# Reading a nanobody interface on a bleomycin resistance protein

The target is a bleomycin resistance protein from Stappiaceae, possibly one domain of it: MSDPNSSQLSLIAPVFPVSDVATAVAYYRDKLLFEVRFEWADNEAEPTRYAILGRDKIELHLTGGDTPHPRTAYCFVDGIDGYYELAKKAGANVTEDIGDQPWEMREFETKDPDGNALIFGEHLSRMTD

The starting binder is a nanobody (VHH), numbered sequentially along its chain: QVQLQESGGGLVQAGGSLRLSCAASGSTFSIFFMGWYRQAPGKEREQVAGILNSGTTLYADSVKGRFTISRDNDTVYLQMNSLKPEDTAVYYCAAQKRYSGGRYGSADYWGQGTQVTVSS

The target site spans strands carrying R37 to W40, R49, Y50, I52, E59 and H61, and loop residues A41 to E44 and E46 to T48. All structures and binding outcomes here are computed, not measured.

Each candidate is built from the current lead and compared with it. The first lead is the starting nanobody, which has no reliable predicted pose.

## Binder positions 52 and 99

Does L52K, in CDR2, cost us any binding?

Yes, predicted binding is lost. Neither leucine nor the charged lysine yields a trustworthy pose, so contacts cannot explain the drop.

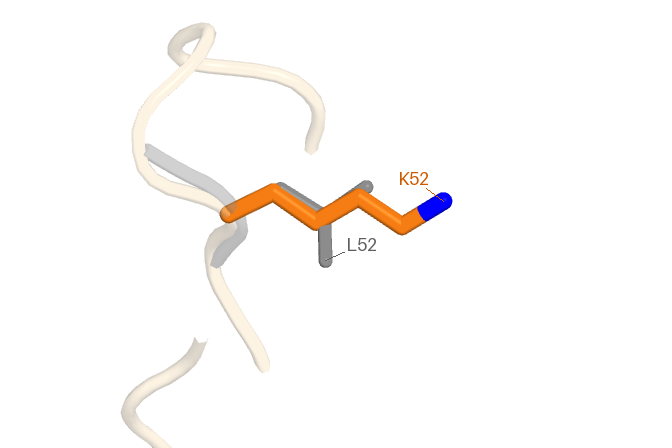
L52K, with the old binder laid onto the new pose and no target residue near enough to draw; close-ups show old side chains gray, new ones orange and target residues blue. In every panel, a dashed line is a polar contact in that particular model; the text counts only contacts that most of the models share.

With L52Y and the CDR3 edit Y99G, is binding tighter, looser or the same?

Looser, by prediction. CDR2 gains an aromatic ring and CDR3 loses one, but the pose stays uncertain and neither edit can be singled out.

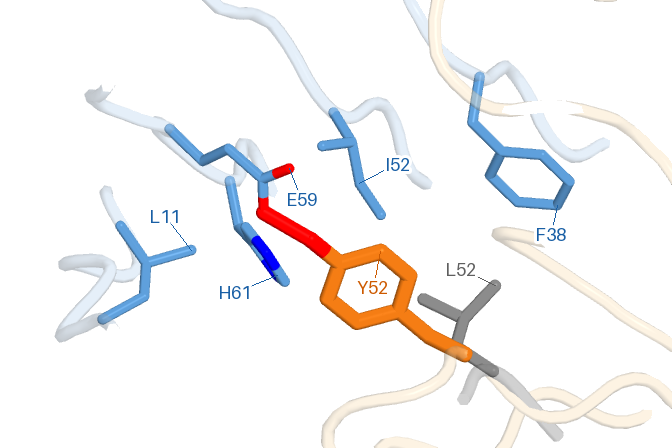
L52Y with target L11, F38, I52, E59 and H61.

How would binding shift if the binder took on L52R?

It would likely weaken. Again the model offers no dependable contacts, though both positively charged replacements now fare worse than leucine. L52 stays.

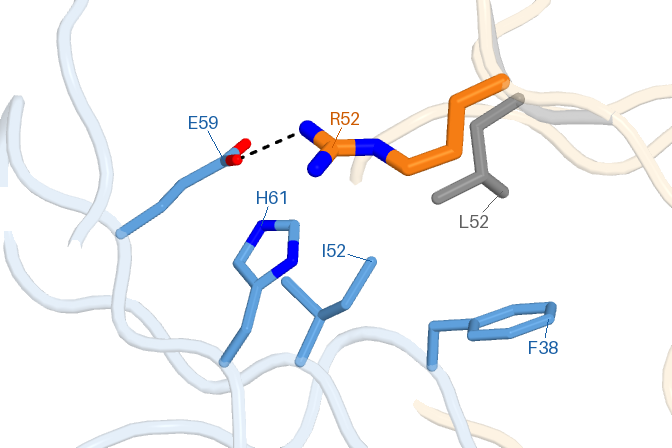
L52R with target F38, I52, E59 and H61.

What does Y99Q do to the strength of the complex?

It strengthens the modelled complex and is carried forward. The binder now settles into a pose, yet Q99 holds no steady target contact. The smaller, flexible glutamine may help indirectly, through the shape of CDR3.

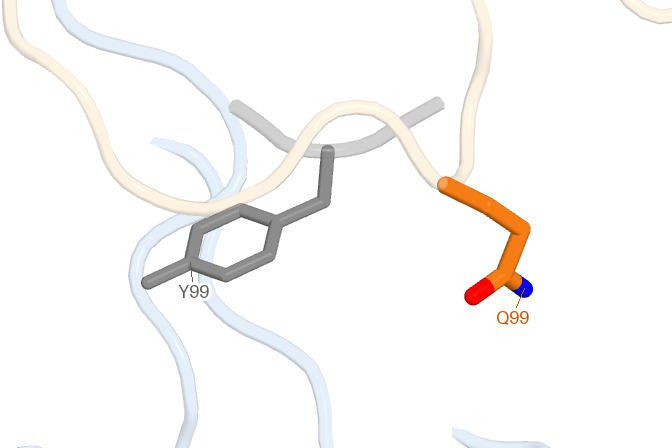
Y99Q, with the old binder laid onto the new pose and no target residue within drawing range.

## Around target F38, W40 and Y50

With F33L in CDR1 and Y104F in CDR3, is binding tightened or loosened?

Loosened, the prediction suggests. In the lead, binder F33 rests against target F38 and W40, while Y104 grazes target E44. The candidate has no reliable pose. Losing a ring that meets two other rings is a plausible cause, but the edits are not separated.

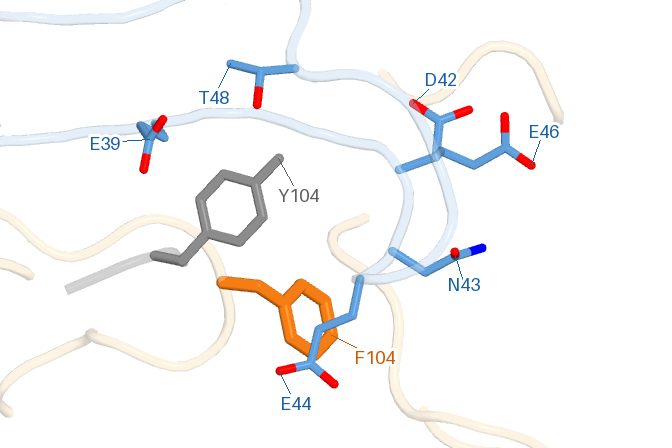
Y104F, laid onto the earlier pose, with target E39, D42, N43, E44, E46 and T48.

Does T56I, in CDR2, cost anything in binding?

No, predicted binding holds about level, and the lead is unchanged. Threonine brushes target Y50, and isoleucine brushes Y50 and H61. Such light contact apparently gains little from a more hydrophobic side chain.

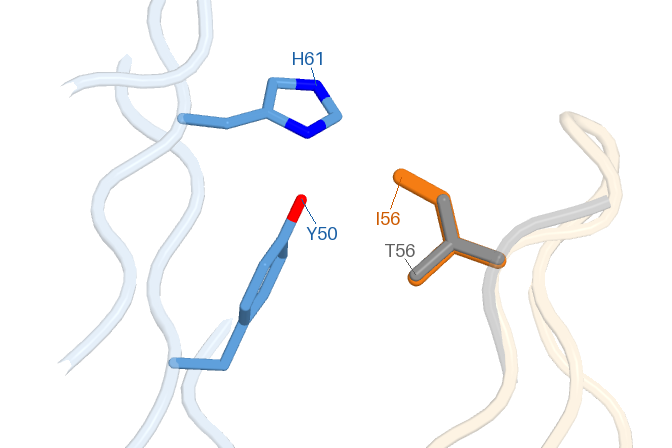
T56I with target Y50 and H61.

What is the verdict on F32E, in CDR1?

Binding is predicted to be looser. Binder F32 lies against target F38 and I52, and with glutamate the pose becomes uncertain. A carboxylate is costly to strip of water and probably suits this nonpolar patch poorly.

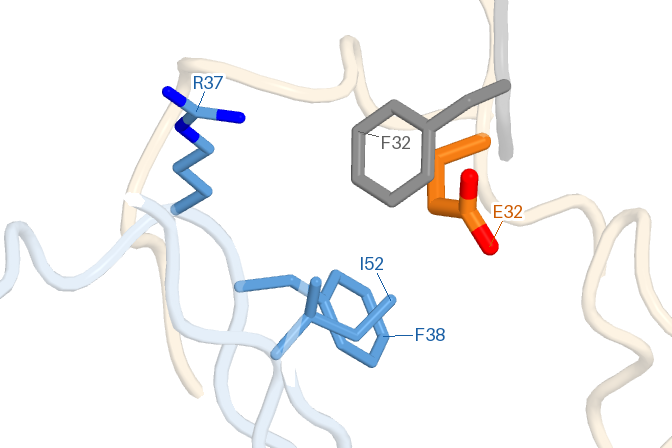
F32E with target R37, F38 and I52.

How would binding respond to F33T together with G101L and G105R in CDR3?

It would likely weaken sharply, and no convincing pose remains. Threonine removes the ring that meets target F38 and W40. Binder G101 only skims target V36 and R37, and G105 has no steady contact, but replacing glycines can restrict a loop's shape. Any of the three could contribute.

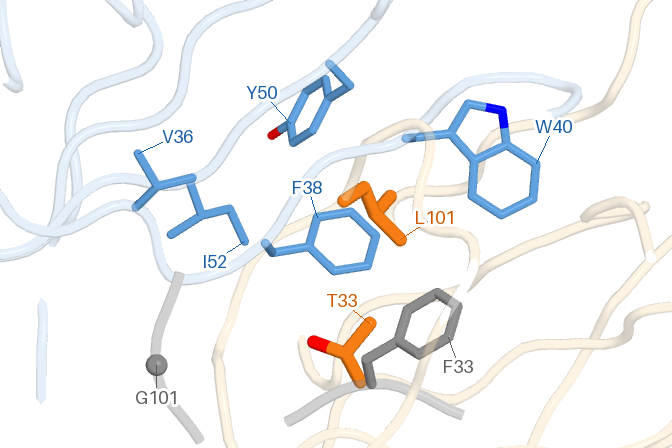
F33T and G101L, laid onto the earlier pose, with target V36, F38, W40, Y50 and I52.

What do F33Y and T56I together do to the complex?

They are predicted to strengthen it, and both enter the lead. Binder Y33 keeps the ring packing on target F38 and W40 and adds a hydrogen bond to W40. I56 now sits firmly against target Y50. Binder framework residue Q47 also gains a hydrogen bond to W40 and packing on target D42.

Since T56I alone changes little, the tyrosine hydroxyl is the likelier source of the gain, although the edits may cooperate.

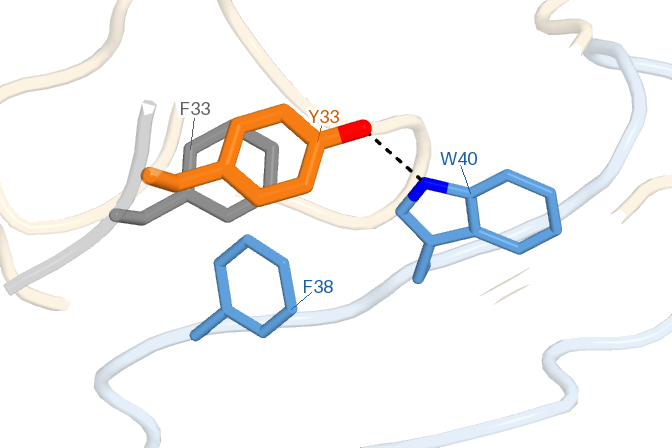
F33Y with target F38 and W40.

Do Y33H, L52G and G105F tighten or loosen binding?

They loosen it greatly in the model, leaving no credible pose. Histidine puts a smaller, more polar ring where Y33 meets target F38 and W40. Glycine removes the L52 side chain that lies on F38, and phenylalanine adds bulk at a position without steady contact. Thinner packing on F38 may matter, but no edit is isolated.

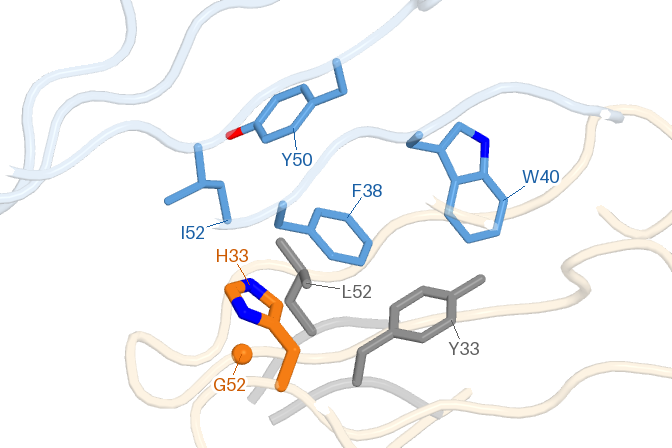
Y33H and L52G with target F38, W40, Y50 and I52.

## CDR3 and the target's polar residues

Is there a binding cost to I56V with the CDR3 edits R98K and G102S?

No, predicted binding improves, and this candidate becomes the lead. Valine still packs on target Y50, and serine, like glycine, only grazes target E39. Binder R98 forms a salt bridge with target E59 but sits close to the like-charged target R37, whereas K98 has no steady contact.

Binder Q99 now hydrogen-bonds to E59, and S100 pairs backbone to backbone with R37. Binder L52 gains packing on Y50, while L58 loses it on target F38. Relieved repulsion and new hydrogen bonds may outweigh the lost salt bridge, though credit belongs to the set.

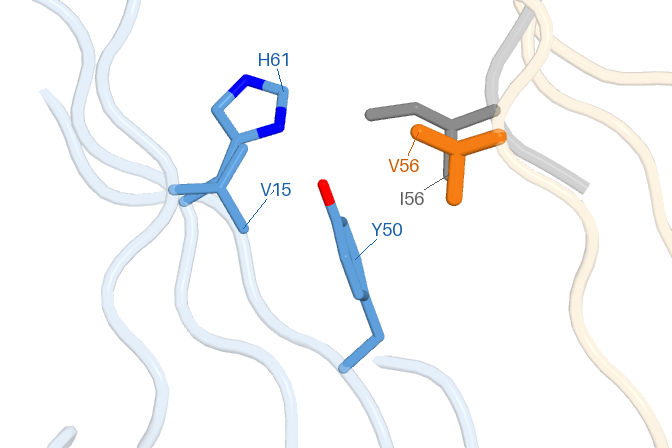
I56V with target V15, Y50 and H61.

Are V56I, S102G and Y104L together tighter, looser or the same?

Tighter, as modelled, and all three are kept. The two reversions preserve the packing on target Y50 and the light touch on E39. Binder Y104 lies against target A41, N43 and E44, and the smaller leucine keeps the last two.

Binder R103 takes up packing on A41, binder E46 hydrogen-bonds to N43, and L58 returns to target F38. In exchange, binder D61 loses its packing on target R49, and G101 its backbone bond with target R37. Leucine may let CDR3 settle differently against the target loop, but it is not tested alone.

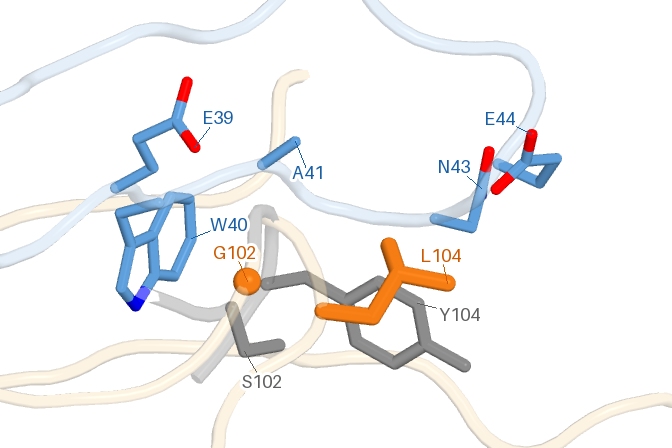
Y104L and S102G with target E39, W40, A41, N43 and E44.

## CDR2 and its neighbors

How would binding shift with L52W?

It would likely fall steeply. Binder L52 packs against target F38 and Y50, and tryptophan leaves the pose unresolved. Both are hydrophobic, so the larger, rigid ring probably fits badly.

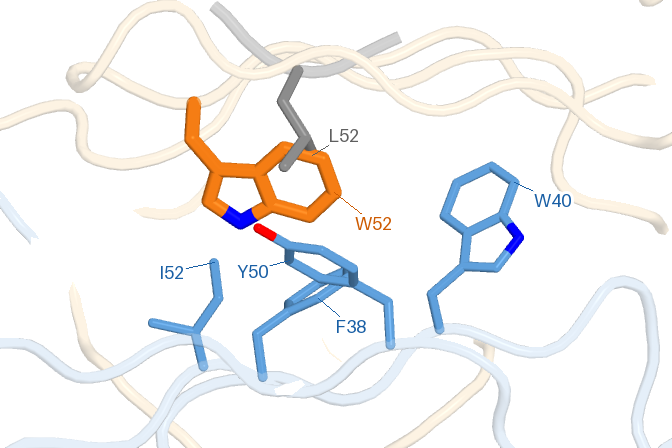
L52W with target F38, W40, Y50 and I52.

What do Y33M, G50Y and L52V do to the complex?

They weaken it greatly by prediction, and no reliable pose survives. Methionine lacks the ring and hydroxyl that binder Y33 presents to target F38 and W40. Tyrosine adds bulk where binder G50 just reaches W40, and valine shortens the side chain meeting target F38 and Y50. Crowding and lost packing are both plausible.

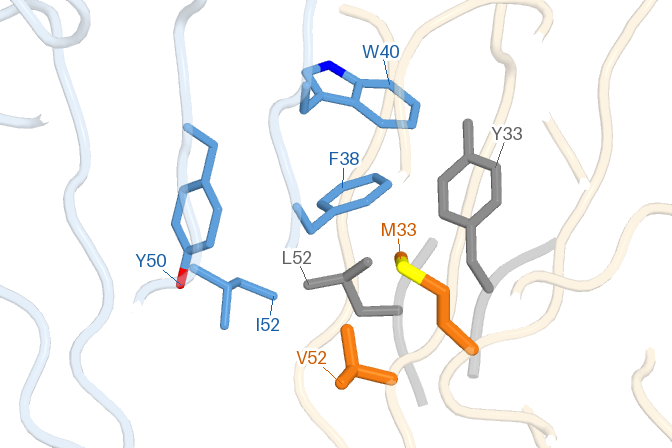
Y33M and L52V with target F38, W40, Y50 and I52.

With L58E, Y59F and Q99Y, is binding tightened or loosened?

Much loosened, the model suggests, and the pose is no longer dependable. Glutamate places a charge where binder L58 touches target F38, W40 and Y50. Binder Y59, which loses its hydroxyl, only brushes target W40 and R49. Q99Y replaces a side chain that packs on target R37 and I52 and hydrogen-bonds to E59, undoing an earlier favorable edit. The first and third edits are the likelier causes.

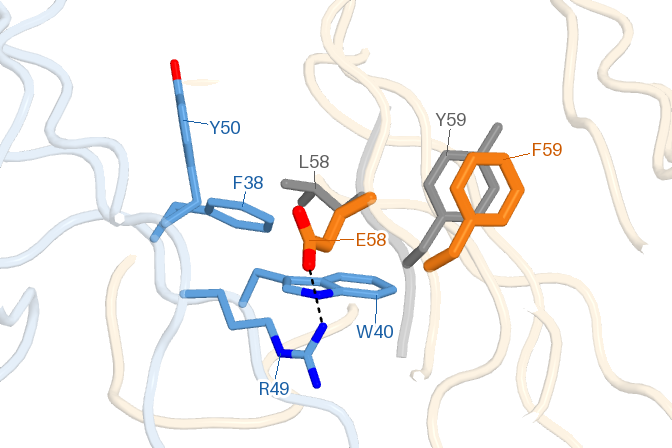
L58E and Y59F with target F38, W40, R49 and Y50.

## What this target wants

The best design carries F33Y, T56I, R98K, Y99Q and Y104L: QVQLQESGGGLVQAGGSLRLSCAASGSTFSIFYMGWYRQAPGKEREQVAGILNSGITLYADSVKGRFTISRDNDTVYLQMNSLKPEDTAVYYCAAQKKQSGGRLGSADYWGQGTQVTVSS

It has a confidently modelled interface and is predicted to bind far better than the start.

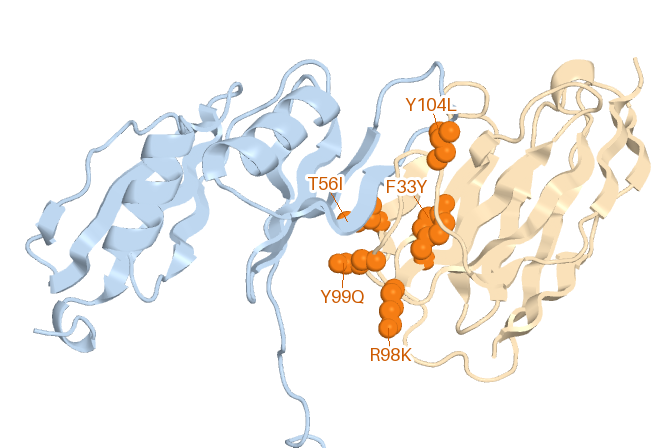
The final complex, target pale blue and binder pale orange, with side chains that differ from the start as orange spheres.

The predictions favor close hydrophobic packing on target F38, W40, Y50 and I52. The binder supplies it with phenylalanine at 32, tyrosine at 33, whose hydroxyl can also hydrogen-bond, and leucines at 52 and 58. Position 56 accepts isoleucine or valine.

Polar contacts surround this core. Binder Q99 bonds to target E59, and the S100 backbone to target R37. Binder R103, L104 and framework residues E46, Q47, A60 and D61 hold the target loop from A41 to T48. Lysine at 98 and leucine at 104 belong to improved candidates, though neither is tested alone.

The predictions argue against glutamate at 32, positive charge or tryptophan at 52, and tyrosine at 99. With less certainty, because these edits come in groups, they also disfavor smaller or nonaromatic residues at 33, shorter ones at 52, charge at 58, and bulk in place of binder glycines 50, 101 and 105.